The nanobody described here covers a largely hydrophobic surface on a DUF6916 domain-containing protein from a Saprospiraceae bacterium. The site runs from a helix and its flanking loops, where glutamates sit among aliphatic side chains, across strand residues to the target's C-terminus.

Target sequence: MNIATFQELVGQEFKVTFSEEHEYMLTLAKVLEGNPIPELELEPYTLEFIGDVDSPVYSQGSFVVNHEKLGDMTLFLIPRQPDKNGIYYDCIVS

Starting nanobody: QVQLQESGGGLVQPGGSLRLSCAASGTGAILLIVGWYRQAPGKERELVASIAPNDRTKYAESVEGRFTISRDNVKNTLYLQMNSLKPEDTAMYYCRDFIADSWGQGTQVTVSS

The predicted pose of the binder on its target:
Amino acid sequence: MNIATFQELVGQEFKVTFSEEHEYMLTLAKVLEGNPIPELELEPYTLEFIGDVDSPVYSQGSFVVNHEKLGDMTLFLIPRQPDKNGIYYDCIVS
Amino acid sequence: QVQLQESGGGLVQPGGSLRLSCAASGTGAILLIVGWYRQAPGKERELVASIAPNDRTKYAESVEGRFTISRDNVKNTLYLQMNSLKPEDTAMYYCRDFIADSWGQGTQVTVSS
């Protein structure tokens, strides 16, 4: 899935299933280009998701993420230090 | 600052096995897109195996079926299980973090009778 697909979805909500009864809507806040890795034929980029400040912070892991346009995806989400604006998760797509 | 330290190399007979470890430390050491390279004397450094998110692995054709890359995200450690070793596997083995663009110092593997 290429970076442009996510760039057009910045600002939209994605449903993340952290566990069976713990589904949350996260907003795609940014899409950031990474450095290409030609040896692996990878062009990684980072998706920054932000969740409600009052939500729990989940440990890193692979979770099902849904968007109406893209369907279900399995993404490895890494939590960052929350702040007053929300709870952040980074996903490196490669 | 991601720092990588390899261990587990040594002298082994043909057909033997070794397990290499690469411990990651420092700020941001998460081991997302990582791999093993090797360099034999007089040769260029070559990619041996890599692992990316969702445990997507890639192997050099010369080692596929004999080597297995894995990682433990709790211990922040990358592994290379090396089975059915051949003299041609003799090399200095390095781990690399592709996101941090960091390398370890290497661990020597020598396969000889």

All structures and binding outcomes below come from computation, not experiment. Residues are numbered sequentially along each chain, not by an antibody scheme. Each candidate is compared with the parent sequence, the best design so far.

Problem: Binder F98, in CDR3, rests against target I37 and L40. What does F98->N do?

Solution: It is predicted to diminish binding, so F98 stays. The complex cannot be modelled reliably, leaving the new contacts unknown, but a small polar amide probably suits this hydrophobic patch poorly.

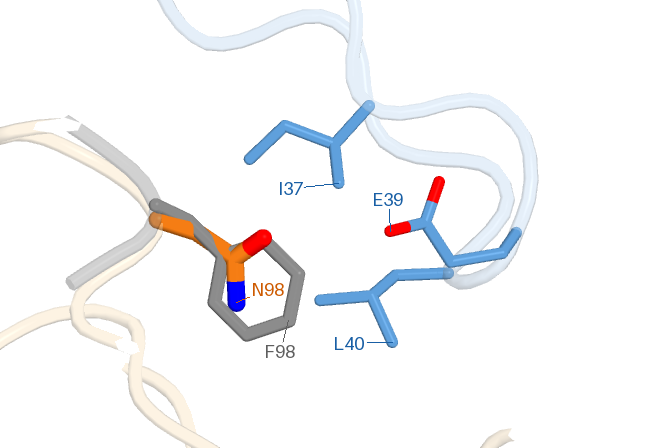
F98->N near target I37, E39 and L40, with the old side chain gray, the new one orange and target residues blue. Throughout, dashed lines are the polar contacts of just the one model drawn; the description keeps to bonds found in a majority of the models.

Problem: In CDR1, binder I30 touches target I78. How does I30->R fare?

Solution: Predicted binding is about unchanged, and I30 is kept. Arginine still meets I78 and hydrogen-bonds to target Q60, a gain perhaps offset by partly burying a charge.

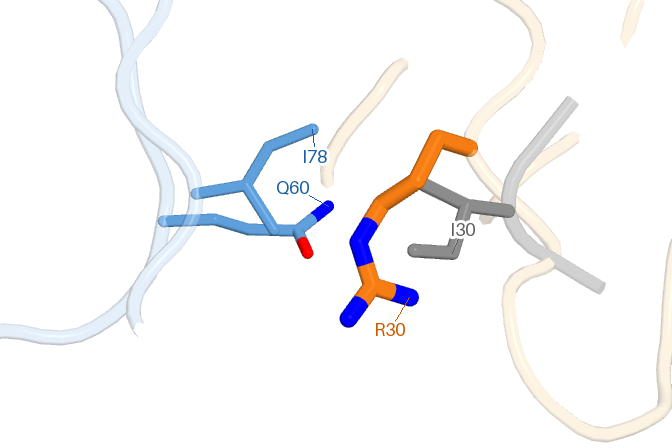
I30->R beside target Q60 and I78.

Problem: What if the same binder isoleucine, lying on target I78, undergoes I30->Y?

Solution: This candidate is expected to be a stronger binder and becomes the parent sequence. Tyrosine spans target Q60, F76 and I78. Its broad ring and polar tip plausibly suit this mix of hydrophobic and polar residues.

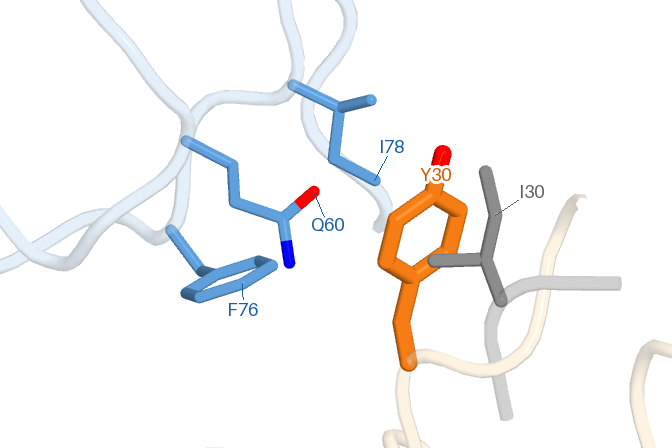
I30->Y with target Q60, F76 and I78.

Problem: Binder F98 now contacts target I37, E39 and L40. What follows from F98->W?

Solution: The replacement is predicted to boost binding and is carried forward. Tryptophan keeps those contacts and hydrogen-bonds to E39, although binder R96 loses its salt bridge to that glutamate. The indole probably helps by combining a wide hydrophobic face with an NH donor.

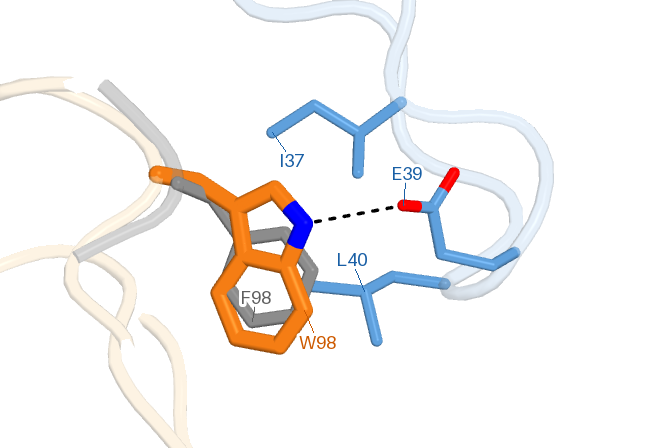
F98->W with target I37, E39 and L40.

Problem: Binder W98 covers target I37, E39 and L40 and hydrogen-bonds to E39. How does W98->V compare?

Solution: A much weaker binder is expected. Valine reaches I37 and L40 but not E39. The binder's R96 salt bridge returns, while its R56 loses a hydrogen bond to target S94. Aliphatic contact apparently cannot substitute for the indole, which stays.

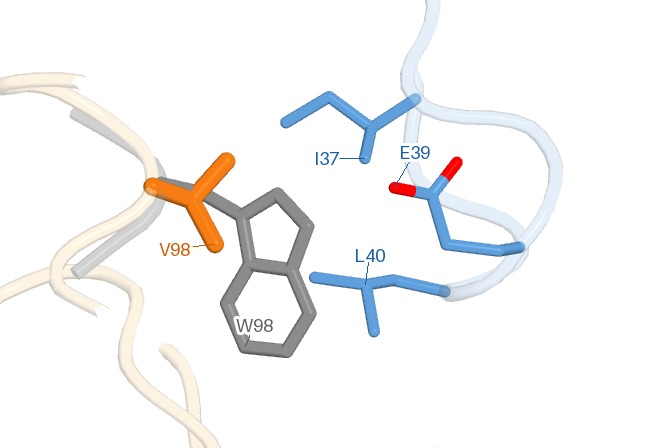
W98->V beside target I37, E39 and L40.

Problem: At that same contact with target I37, E39 and L40, what does binder W98->S do?

Solution: It is predicted to diminish binding, so W98 remains. Serine touches only I37. Binder R96 and framework Y37 both engage target E39, but seemingly cannot make up for the missing ring.

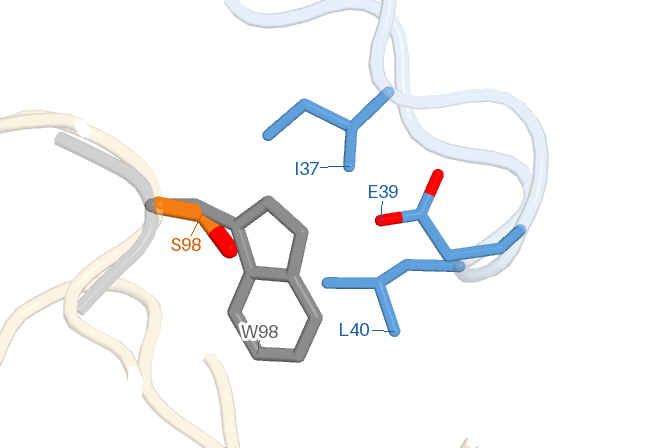
W98->S near target I37, E39 and L40.

Problem: Binder A52, in CDR2, only grazes target L42 and S94. What comes of A52->V?

Solution: Little change in binding is predicted, and alanine stays. Valine settles against L42, but the added contact may be too small to matter.

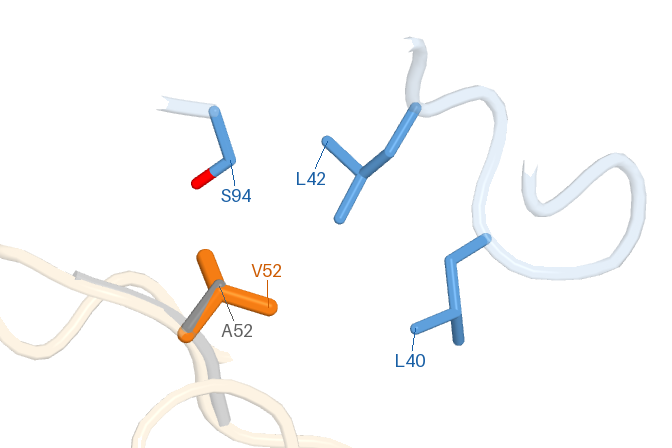
A52->V with target L40, L42 and S94.

Problem: Binder L32, in CDR1, lies against the target's strand residues F76 and I92. How does L32->F fare?

Solution: The candidate is expected to be a weaker binder and is set aside. Phenylalanine keeps I92 but loses F76, suggesting a poor fit. Contacts gained elsewhere, binder Y37 with target E39 and binder I99 with target P44, do not compensate.

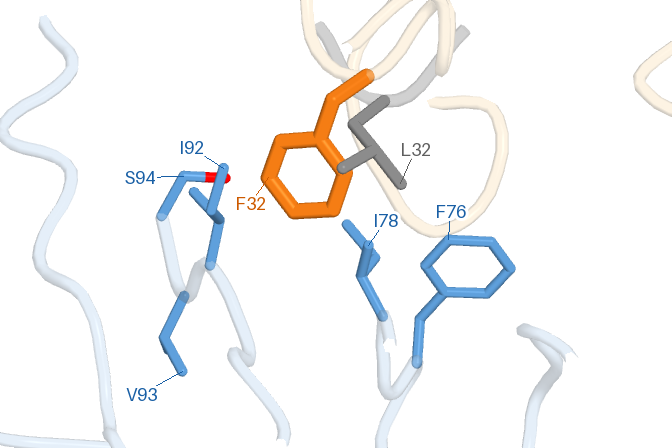
L32->F among target F76, I78 and I92.

Problem: Binder Y30 stretches across target Q60, F76 and I78. What is the effect of Y30->D?

Solution: This replacement is predicted to diminish binding and is dropped. Aspartate retains only I78, and its short, charged side chain probably suits the hydrophobic surface poorly.

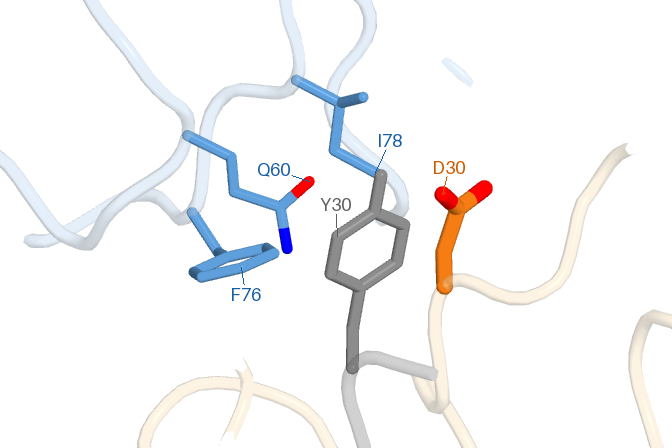
Y30->D near target Q60, F76 and I78.

Problem: Binder L32 touches target F76 and I92. What does L32->P bring?

Solution: Predicted binding hardly moves, so leucine stays. Proline keeps only I92, but binder N73 and N76 gain hydrogen bonds to target Q60, and binder I99 reaches target P44. These may offset losing target F76.

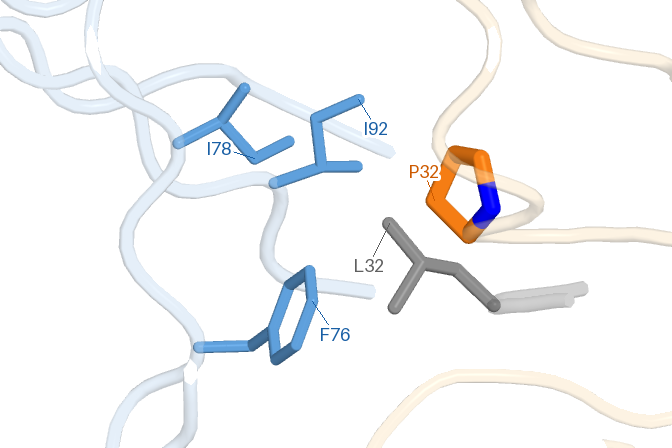
L32->P with target F76, I78 and I92.

Problem: In CDR2, binder K58 forms a salt bridge with target E41. What happens with K58->I?

Solution: Binding is expected to stay about level, and K58 is retained. Isoleucine trades the salt bridge for contact with target L40, while binder R56 loses a hydrogen bond to target S94. The hydrophobic gain may balance the polar losses.

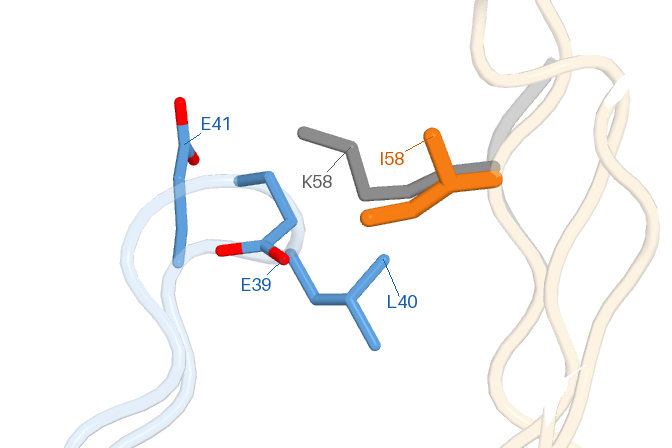
K58->I beside target E39, L40 and E41.

Problem: Binder W98 sits on target I37 and L40 while bonding to E39. How does W98->M turn out?

Solution: It is predicted to diminish binding sharply, and tryptophan stays. Methionine touches I37 and L40, leaving E39 to binder Y37 and R96. Binder I33 loses target L42 and P44, and binder R56 its bond to the target's S94 backbone. The indole may help seat the wider interface, though the contacts do not clearly explain why serine costs less than valine or methionine.

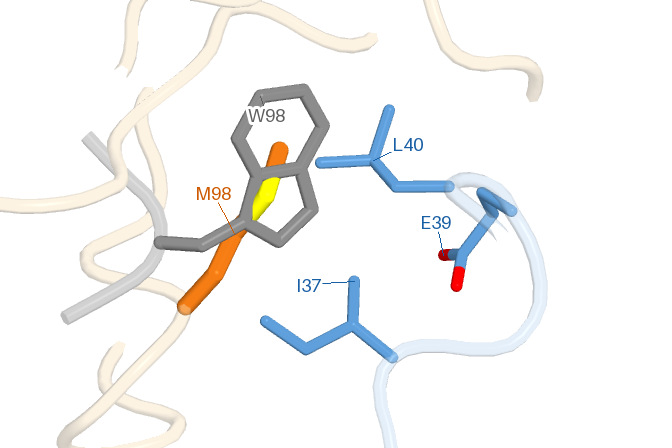
W98->M near target I37, E39 and L40.

Problem: Binder I33, in CDR1, nestles among the target's loop residues I37, L42 and P44. What does I33->V do?

Solution: A weaker binder is expected, so I33 remains. Valine merely brushes target I37, L40, L42 and S94, and binder R56 loses a hydrogen bond to S94. The shorter side chain probably underfills the space.

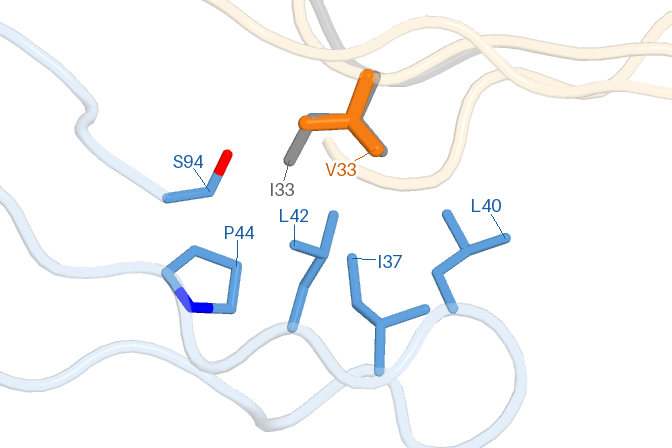
I33->V among target I37, L40, L42, P44 and S94.

Problem: Binder Y30 meets target Q60, F76 and I78. With binder W98 present, how does Y30->I compare?

Solution: The reversion is predicted to diminish binding and is not kept. Isoleucine contacts F76 and I78 but misses Q60, suggesting that the breadth of tyrosine's coverage matters.

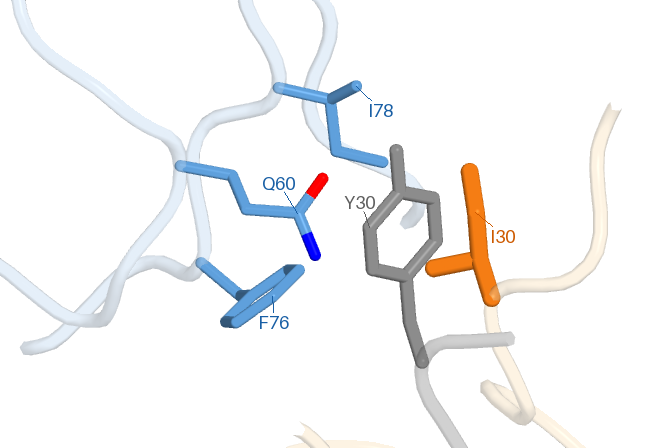
Y30->I with target Q60, F76 and I78.

Problem: And what of binder Y30->L, on the same target Q60, F76 and I78?

Solution: This too is expected to be a weaker binder, leaving Y30 in place. Leucine touches only I78, so hydrophobicity without the ring seems insufficient.

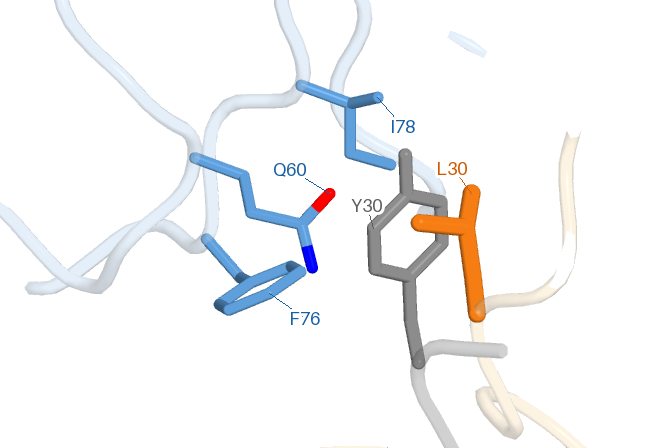
Y30->L beside target Q60, F76 and I78.

Problem: Binder I33 contacts target I37, L42 and P44. What follows from I33->F?

Solution: It is predicted to diminish binding greatly and is discarded. Phenylalanine keeps those partners and adds target S94, but binder R56 loses its hydrogen bonds to that serine. The ring may crowd the target's C-terminus.

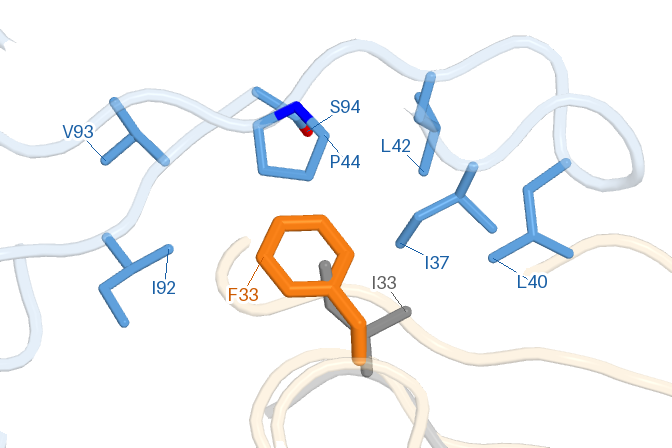
I33->F among target I37, L42, P44 and S94.

Problem: Binder A52 lightly contacts target L42 and S94. How does A52->W fare?

Solution: The candidate is expected to be a far weaker binder, and alanine stays. Tryptophan rests on L42 as valine does, so contacts alone do not explain the drop. Its bulk may be hard to accommodate.

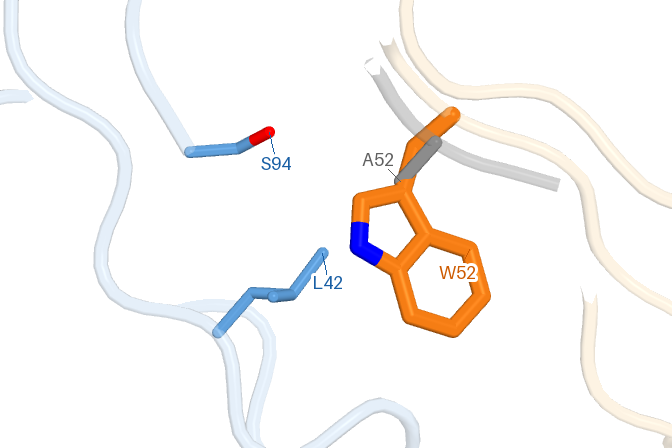
A52->W near target L42 and S94.

Problem: Binder L32 leans on target F76 and I92. What is the effect of L32->Y?

Solution: Tyrosine is predicted to diminish binding severely and is not adopted. It touches target I78 and I92 but leaves F76. Since proline loses F76 at little predicted cost, aromatic bulk is the likelier difficulty, perhaps worsened by a hydroxyl in hydrophobic surroundings.

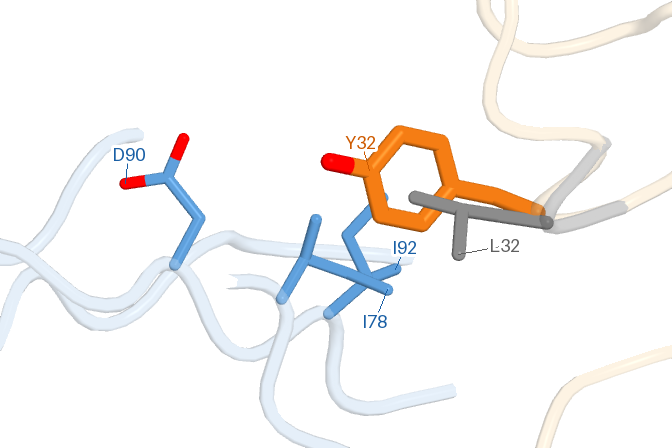
L32->Y near target I78, D90 and I92, with the old binder laid onto the new pose.

Problem: Binder P53, in CDR2, just skims target S94. What does P53->E do?

Solution: It is predicted to boost binding greatly and enters the parent sequence. Glutamate lies against target V93 and S94 and hydrogen-bonds to the serine's backbone and side chain. Its reach and carboxylate probably secure the target's C-terminus, and removing proline may also relax the loop. Binder Y37 gains a hydrogen bond to target E39, but that also appears in candidates predicted to be weaker.

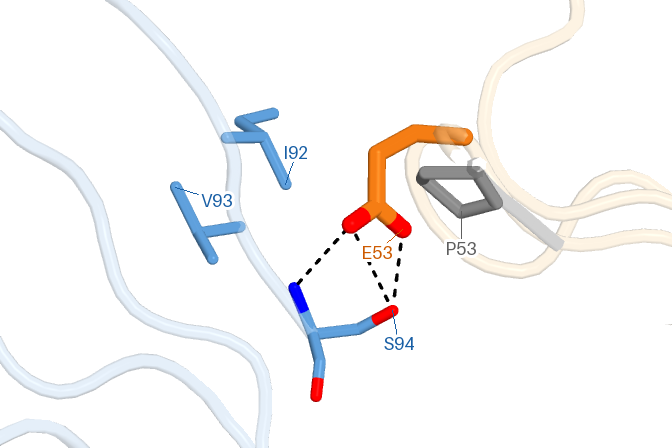
P53->E with target I92, V93 and S94.

The best design carries I30->Y, P53->E and F98->W. It is expected to be a much stronger binder than the starting nanobody, and its interface is modelled with confidence.

Final nanobody: QVQLQESGGGLVQPGGSLRLSCAASGTGAYLLIVGWYRQAPGKERELVASIAENDRTKYAESVEGRFTISRDNVKNTLYLQMNSLKPEDTAMYYCRDWIADSWGQGTQVTVSS

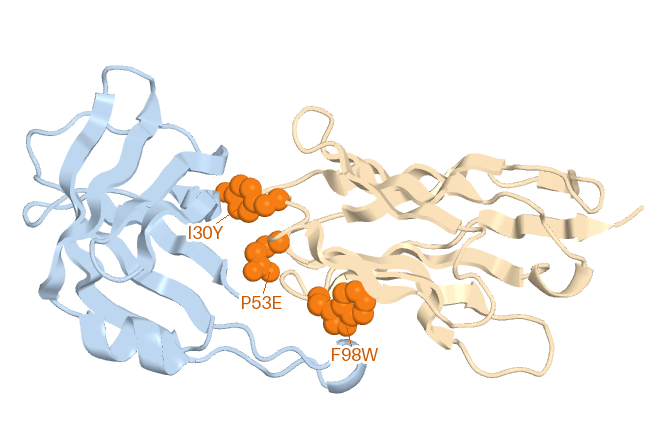
The final complex, target pale blue and binder pale orange, with the side chains that differ from the start as orange spheres.

The predictions favor aromatic rings with polar groups at two binder positions: tyrosine at 30, across target Q60, F76 and I78, and tryptophan at 98, covering target I37 and L40 while bonding to E39. They also favor glutamate at 53, joining binder R56 in hydrogen-bonding to target S94.

Elsewhere on the binder, they prefer isoleucine at 33, leucine or proline at 32 and a small residue at 52, while 58 tolerates lysine or isoleucine. They disfavor aromatics at 32, 33 and 52, shortening I33, and giving up the ring at 30 or 98.